The target is the PpiC domain of a parvulin-like PPIase from Rickettsia felis: KEQIKVAHILVKSQKEANNIKTKLSKGGNFTKLAEESSLDKASASNGGVIGYILLNQPGQLVPEFEKKAFALKVNEVSTPVKTDFGWHIIKVLE

The starting antibody Fv, numbered sequentially along each chain: VH: EVQLVQSGAEVKKPGESLKISCKGSGYNLADSHIGWVRQMPGKGLEWMGIIDVHNNDTRYSPSFQGQVTISADKSISTAYLQWSSLKASDTAMYYCARVQHIIEAFAFWGQGTLVTVSS VL: DIVMTQSPDSLAVSLGERATINCKSSQSLYDSKLDENLLAWYQQKPGQPPKLLIYWASKRFSGVPDRFSGSGSGTDFTLTISSLQAEDVAVYYCQQTYSYPRTFGQGTKVEIK

In silico complex, binder last:
């Protein structure tokens, strides 16, 4: 796959990321949780959607995020991912 | 490699309309935020506005509100900047740029479209 | 609107020497939820589109040489080029990414002395 469409929820702490993952495990709505909780303002207003990212294109996002995102299956939600921005819960949409 | 490819240079007369484009090359703009930046000859960068291609929500700098229209057609991965009636003072280089979500800065830029408006 | 003011307007620096560019905002750019200052720096070489150098006041964008660094907080920010190279001849712009409309500084031209 040369491109995937991704969404995420960015929070400042691991505790908050774990809380988000727990809510998702109990049937929580990813889109609504992103709108309510994500620190990434641009994607938060759009249900956490970042858009498309390209395989092997440097500089799109940070390496830790990209590596995790490309390992996910469509509709899979990641375990919390630490980056210099904070903690991410990632979902592949396409 | 992510590229924003802009339409070619334009030479126009005052009063004419114009629509210039910005297309994602090998990249789908459908969920991107695309901004437009004006640079008048020998001058600095001016933020004109931004469009959320997902829902067509637009925001304009007060200086450009009512002066231009920013739009997008996500089916062909293209954003547009449009004038209904050009003025000589619209002579400038116009850039489109894609916002990097987490960063919220313009990480990727088109090559620019030079618009010359003269009598 | 947040007004961004750069100083100096132009700067001549010898190869290998330090270049320092200042940017001041009319209000604070600090975001308490992110614990970051929402300021970006761009480089525009002659005849080219701008390129992103620094985001969040101090974070270097991918592929940017480590001689470029950003610092500052609140309303006062600095871009430093620790050892000027010939290819660094450009105009440098700060931009606040704190609120809409986004606004740029007027630019600082860096030349070799």
């Amino acid at each position: 796959k040369e491109q995937i469409k991704v969404a995420h929820i960015l929070v400042k702490s691991q505790k908050e990321a774990n809380n988000i993952k727990t809510k998702l495990s109990k049937g929580g709505n990813f889109t609504k949780l992103a709108e309510e909780s994500s620190l990434d303002k641009a994607s938060a207003s759009n249900g956490g959607v970042i858009g498309y990212i390209l395989l092997n294109q440097p500089g799109q996002l940070v390496p830790e995020f990209e590596k995790k995102a490309f390992a996910l299956k469509v509709n899979e939600v990641s375990t919390p991912v630490k980056t210099d921005f904070g903690w991410h819960i990632i979902k592949v949409l396409e | 490699e992510v590229q924003l490819v802009q339409s070619g240079a334009e030479v126009k007369k005052p009063g004419e309309s114009l629509k210039i484009s910005c297309k994602g090359s090998g990249y789908n703009l459908a969920d991107s935020h695309i901004g437009w930046v004006r640079q008048m000859p020998g001058k600095g960068l001016e933020w004109m506005g931004i469009i959320d291609v997902h829902n067509n929500d637009t925001r304009y700098s007060p200086s450009f509100q009512g002066q231009v229209t920013i739009s997008a057609d996500k089916s062909i991965s293209t954003a547009y900047l449009q004038w209904s009636s050009l003025k000589a003072s619209d002579t400038a280089m116009y850039y489109c740029a894609r916002v990097q979500h987490i960063i919220e800065a313009f990480a990727f830029w088109g090559q620019g479209t030079l618009v010359t408006v003269s009598s | 609107d947040i007004v961004m003011t750069q100083s100096p307007d132009s700067l001549a620096v010898s190869l290998g020497e330090r270049a320092t560019i200042n940017c001041k905002s009319s209000q604070s750019l600090y975001d308490s939820k992110l614990d970051e200052n929402l300021l970006a720096w761009y480089q525009q070489k002659p005849g080219q589109p701008p390129k992103l150098l620094i985001y969040w006041a101090s974070k270097r964008f991918s592929g940017v040489p480590d001689r470029f660094s950003g610092s500052g907080s609140g309303t006062d920010f600095t871009l430093t080029i620790s050892s000027l190279q010939a290819e660094d001849v450009a105009v440098y712009y700060c931009q606040q990414t704190y609120s809409y409309p986004r606004t740029f500084g007027q630019g600082t031209k860096v030349e070799i002395k």

All structures and effects on binding described here come from computation, not from experiment.

What happens with VH Y27F, VH D31N and VL Y55H together? VH Y27 hydrogen-bonds to the target Y52 backbone, VH D31 forms a salt bridge with target K5, and VL Y55 rests on target F85.

Result: The mutant is predicted to bind far worse than the start. No reliable pose emerges, so the lost hydroxyl, charge and aromatic packing are all only possible causes.

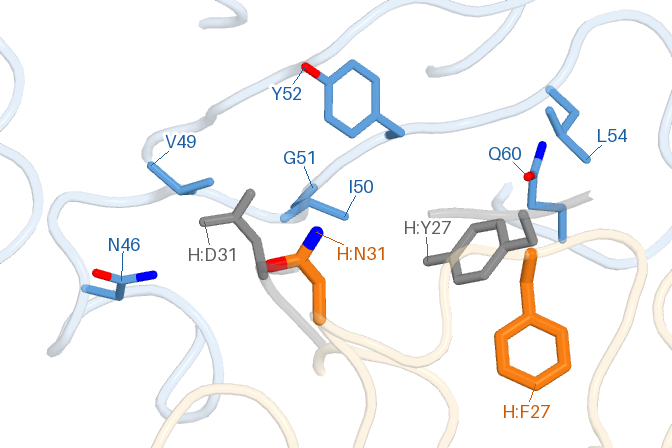
VH D31N and Y27F near target V49 and Y52, with old side chains gray, new ones orange and target residues blue. Each close-up shows one of several predicted models, with close polar atoms joined by dashes; only those that persist from model to model count as bonds in the text.

How do VH H101N, VL D35E and VL K59R fare? VH H101 contacts target A42, S43 and I50, VL D35 grazes target K12, and VL K59 has no lasting partner.

Result: The calculation favors this mutant, which becomes the running best. VH N101 stays against target I50, VL R59 hydrogen-bonds to the target D84 backbone, and VH I102 gains contact with target L10. Arginine's reach may help, though no change is isolated.

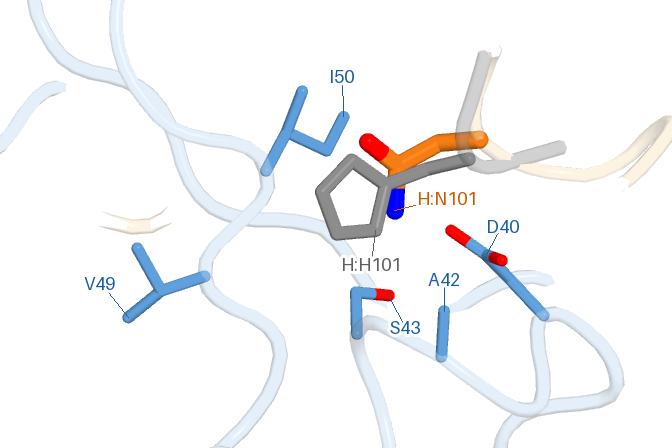
VH H101N beside target A42, S43 and I50.

What about VH D31S, VH N101V and VL D31G? The VH and VL aspartates pair with target K5 and K41, respectively, and VH N101 touches target I50.

Result: Predicted binding is far worse, and the pose is uncertain. Removing the charged partners of both lysines is a plausible cause.

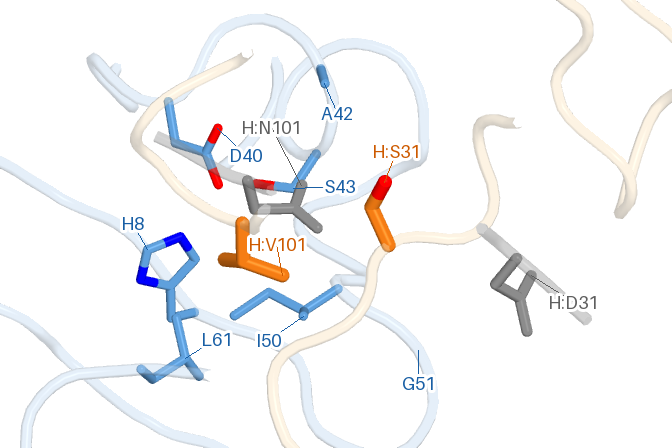
VH D31S and N101V, laid onto the earlier design's pose, near target I50 and G51.

What does VL L34P do? The leucine lies against target L39, and its backbone hydrogen-bonds to target K12.

Result: It is predicted to impair binding greatly. Proline only brushes those residues, although VH F108 gains contact with target G59. The ring probably constrains the loop's backbone while offering less reach than leucine.

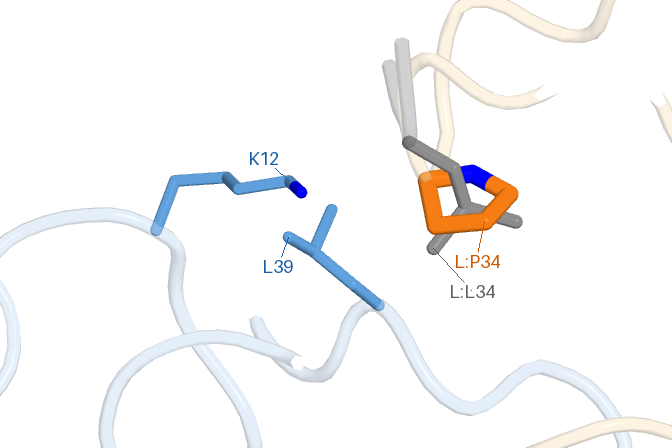
VL L34P beside target K12 and L39.

How do VH N56S, N101H and E104N compare? VH N56 makes no steady contact, and VH N101 touches target I50. VH E104 hydrogen-bonds to the target A42 backbone, near the similarly charged target D40.

Result: The mutant is disfavored. Histidine regains a hydrogen bond to the target I50 backbone, but VH N104 loses the bond to target A42. Relieving charge repulsion apparently does not offset the combined costs.

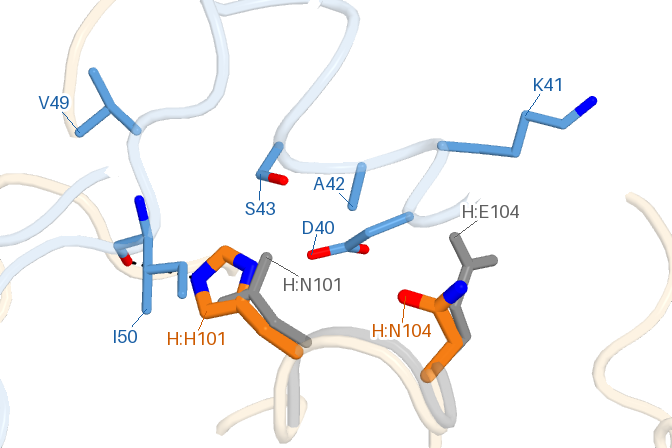
VH N101H and E104N near target D40, A42 and I50.

What follows from VH D52N alone? This aspartate only grazes target N46.

Result: It is predicted to improve binding and joins the running best. Asparagine hydrogen-bonds to target N46, while VH Y27 loses its bond to target Y52. A neutral amide can both donate and accept hydrogen bonds, which likely suits this polar helix.

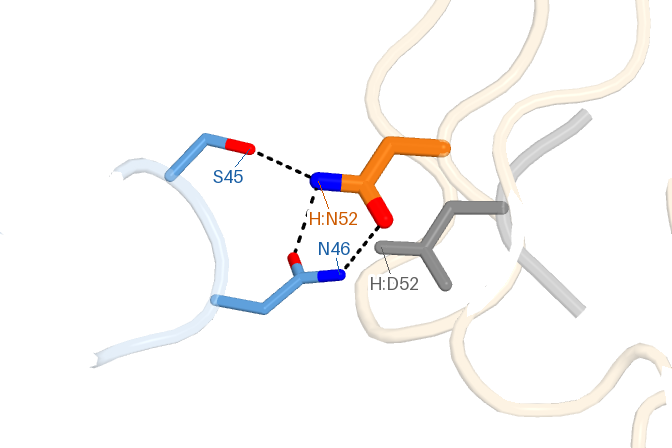
VH D52N beside target S45 and N46.

What about VH Y27M, N28D and D57K? Of these, only VH N28 now has a steady partner, target Y52.

Result: The mutant is predicted to bind better and is carried forward. Yet VH M27 and K57 make no steady contact, VH D28 only skims target Y52, and VH N101 loses a hydrogen bond to target D40. The contacts do not explain the gain.

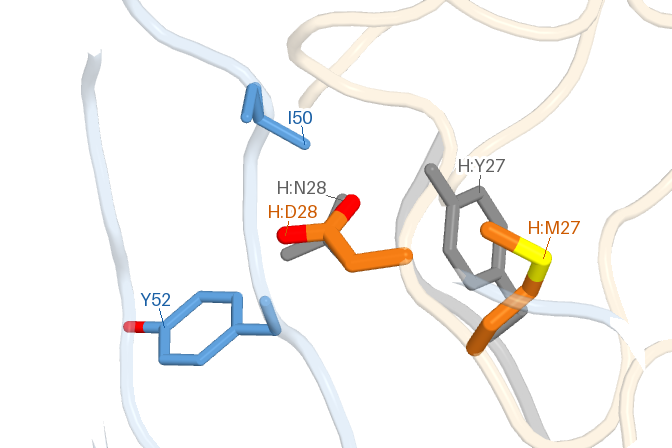
VH N28D and Y27M near target I50 and Y52.

How does VH I103L fare? This CDR-H3 isoleucine sits against target F85.

Result: Predicted binding is about the same, so the running best stands. Leucine keeps the contact, and VH E104 now meets target K41. Either branched hydrocarbon seems to suit the aromatic ring.

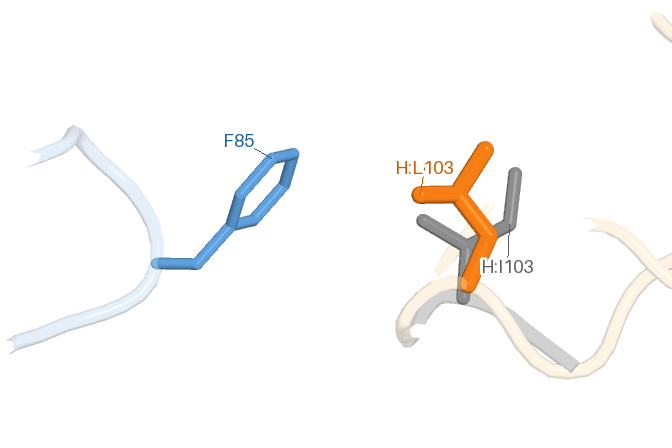
VH I103L beside target F85.

What happens with VH Q100F, VH N101R and VL Y55H? VH Q100 lightly touches target G59 and Q60, VH N101 skims the surface around target D40 and I50, and VL Y55 contacts target F85.

Result: The calculation strongly disfavors the mutant and finds no dependable pose. The bulkier CDR-H3 may crowd the site. VL Y55H also appears in the first mutant, but is never tested alone.

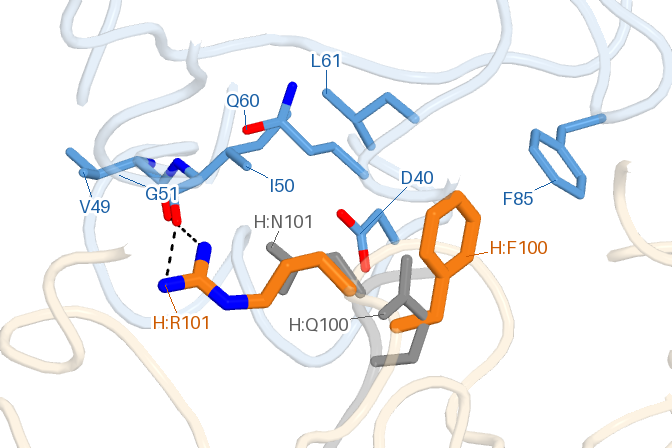
VH N101R and Q100F near target D40, I50 and Q60.

What does VL Y55F do? It removes the hydroxyl from the framework tyrosine next to target F85.

Result: The calculation has no clear preference, and tyrosine stays. Phenylalanine preserves the contact, suggesting that the ring matters more than the hydroxyl.

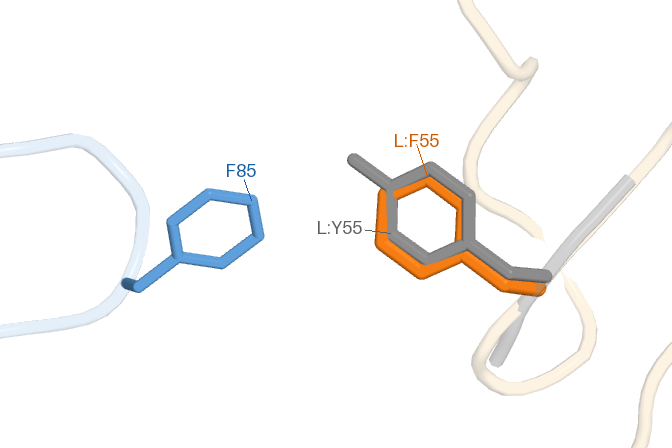
VL Y55F beside target F85.

How about VH D31S, VH N55H and VL E35N? VH D31 pairs with target K5 and contacts target N46, V49 and G51. VH N55 grazes target S45 and N46, and VL E35 rests on target K12.

Result: These changes are predicted to impair binding. VH H55 and D28 gain hydrogen bonds to the target backbone, but serine loses the salt bridge and VL N35 leaves target K12. Losing acids beside lysines probably outweighs the gains.

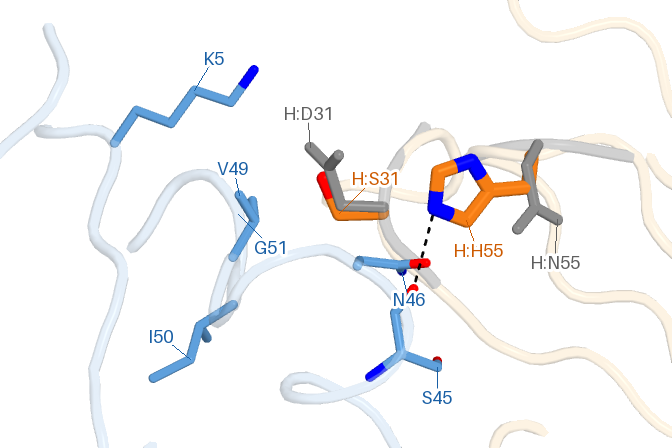
VH D31S and N55H near target K5, S45 and N46.

What follows from VH N101Q, I103G and E104D? In that order, the old residues skim target I50 and its neighbors, contact target F85, and hydrogen-bond to target A42.

Result: The mutant is predicted to bind worse. Glutamine hydrogen-bonds to target Y52 and Q60, but VH G103 and D104 lose their predecessors' interactions, and VH H33 and N52 lose bonds to target S45. Glycine's missing side chain and flexibility may contribute.

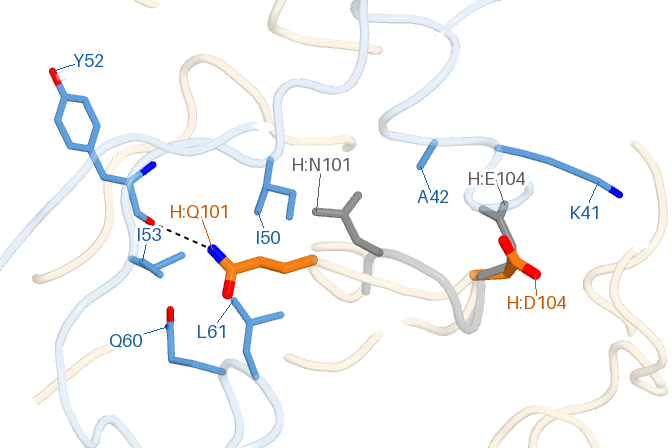
VH N101Q and E104D near target A42, Y52 and Q60.

What does VH I103P do in place of the isoleucine against target F85?

Result: It is strongly disfavored. Proline makes no lasting contact, and the neighboring VH I102 backbone loses its hydrogen bond to target D40. This suggests a distorted loop as well as lost packing.

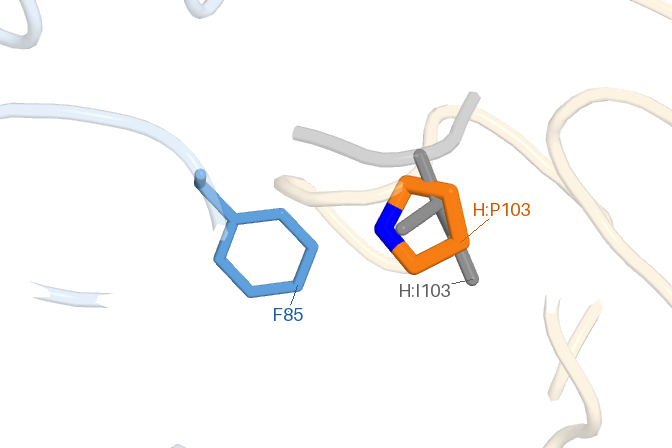
VH I103P near target F85.

How does VH G26N fare? This CDR-H1 glycine scarcely reaches target L54.

Result: Predicted binding is essentially unchanged, and glycine stays. Asparagine's contact is just as slight, as might be expected at the interface's edge.

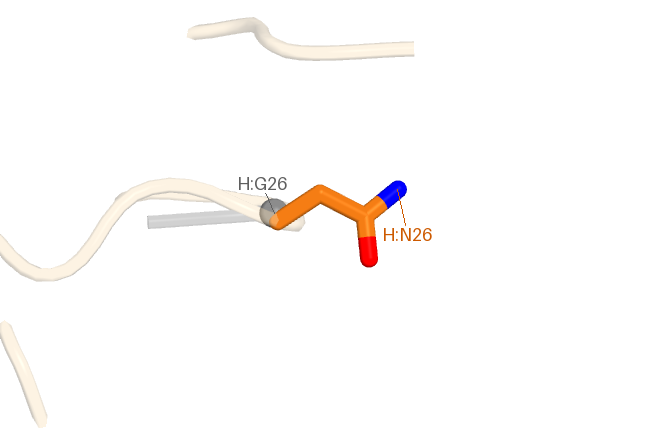
VH G26N, with no target residue close enough to draw.

What about VL K33R? The lysine lies along target L39.

Result: The mutant is predicted to bind about equally well and is not kept. Arginine retains that contact, probably through its similar hydrocarbon stem, and adds a hydrogen bond to the target S37 backbone without evident benefit.

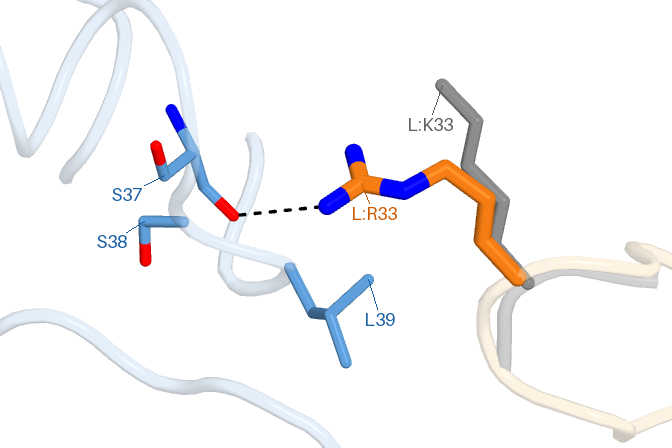
VL K33R beside target S37, S38 and L39.

What happens with VH E104D, VL L38N and VL R59D? VH E104 and VL R59 hydrogen-bond to the target backbone at A42 and D84, respectively, while VL L38 brushes target K41.

Result: Predicted binding hardly moves, and the running best stands. None of the new residues holds a contact, and VL L34 comes off target L39. The contacts do not explain this tolerance.

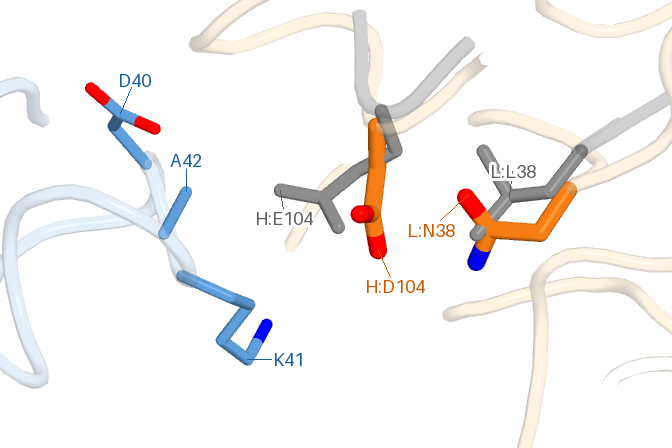
VH E104D and VL L38N near target D40, K41 and A42.

How does VH N101F compare? The asparagine lightly touches target D40, A42, S43 and I50.

Result: The change is computed to be about neutral and is left out. The ring settles against target I50, while VH V2 and D28 gain contacts with target Q57 and Y52. There appears to be room for bulk but little reward.

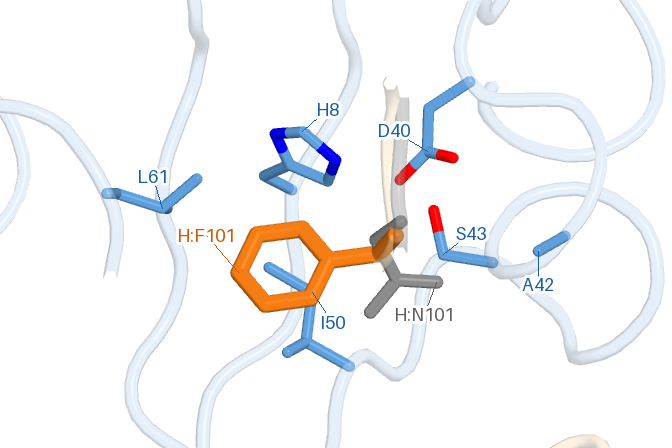
VH N101F near target D40, A42 and I50.

What does VL W56E do? This CDR-L2 tryptophan leans on target F85.

Result: It is predicted to impair binding severely. Glutamate holds no contact, though VH N101 gains one with target I50. A smaller, charged side chain is probably a poor substitute for a broad aromatic surface.

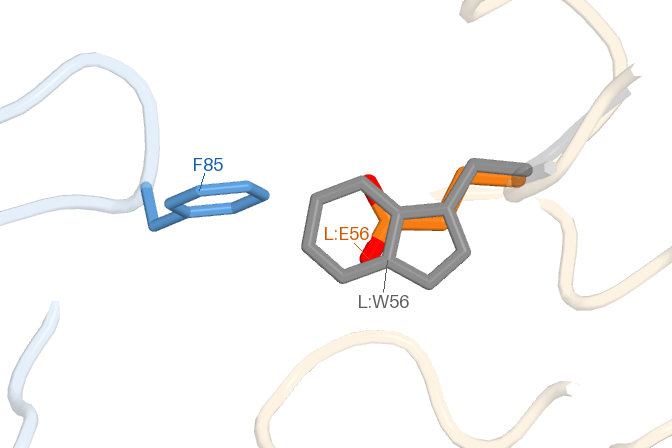
VL W56E near target F85.

The overall best design carries VH Y27M, N28D, D52N, D57K and H101N with VL D35E and K59R. It has a confidently modelled interface and is predicted to bind far better than the start: VH: EVQLVQSGAEVKKPGESLKISCKGSGMDLADSHIGWVRQMPGKGLEWMGIINVHNNKTRYSPSFQGQVTISADKSISTAYLQWSSLKASDTAMYYCARVQNIIEAFAFWGQGTLVTVSS VL: DIVMTQSPDSLAVSLGERATINCKSSQSLYDSKLEENLLAWYQQKPGQPPKLLIYWASRRFSGVPDRFSGSGSGTDFTLTISSLQAEDVAVYYCQQTYSYPRTFGQGTKVEIK

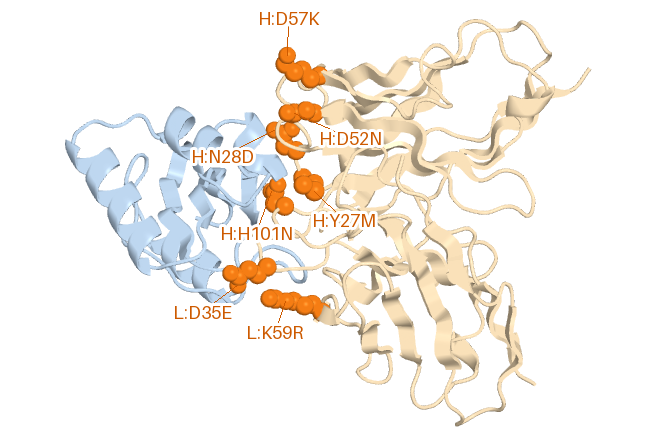
The final complex, with the target pale blue, the binder pale orange and side chains that differ from the start as orange spheres.

The predictions favor a hydrophobic cluster around target F85: tryptophan at VL 56, tyrosine or phenylalanine at VL 55, and isoleucine or leucine at VH 103. VH I102, never varied, extends this cluster to target H8 and L10, while VL L34 holds target L39 and K12.

Among polar contacts, they favor a neutral amide at VH 52, facing target S45 and N46. Aspartates at VH 31 and VL 31, opposite target K5 and K41, seem worth keeping, though that evidence comes from combined changes. VH 101 accepts asparagine or phenylalanine and VL 33 lysine or arginine, and extra hydrogen bonds do not guarantee a predicted gain. The clearest things to avoid are proline at VL 34 or VH 103 and glutamate at VL 56.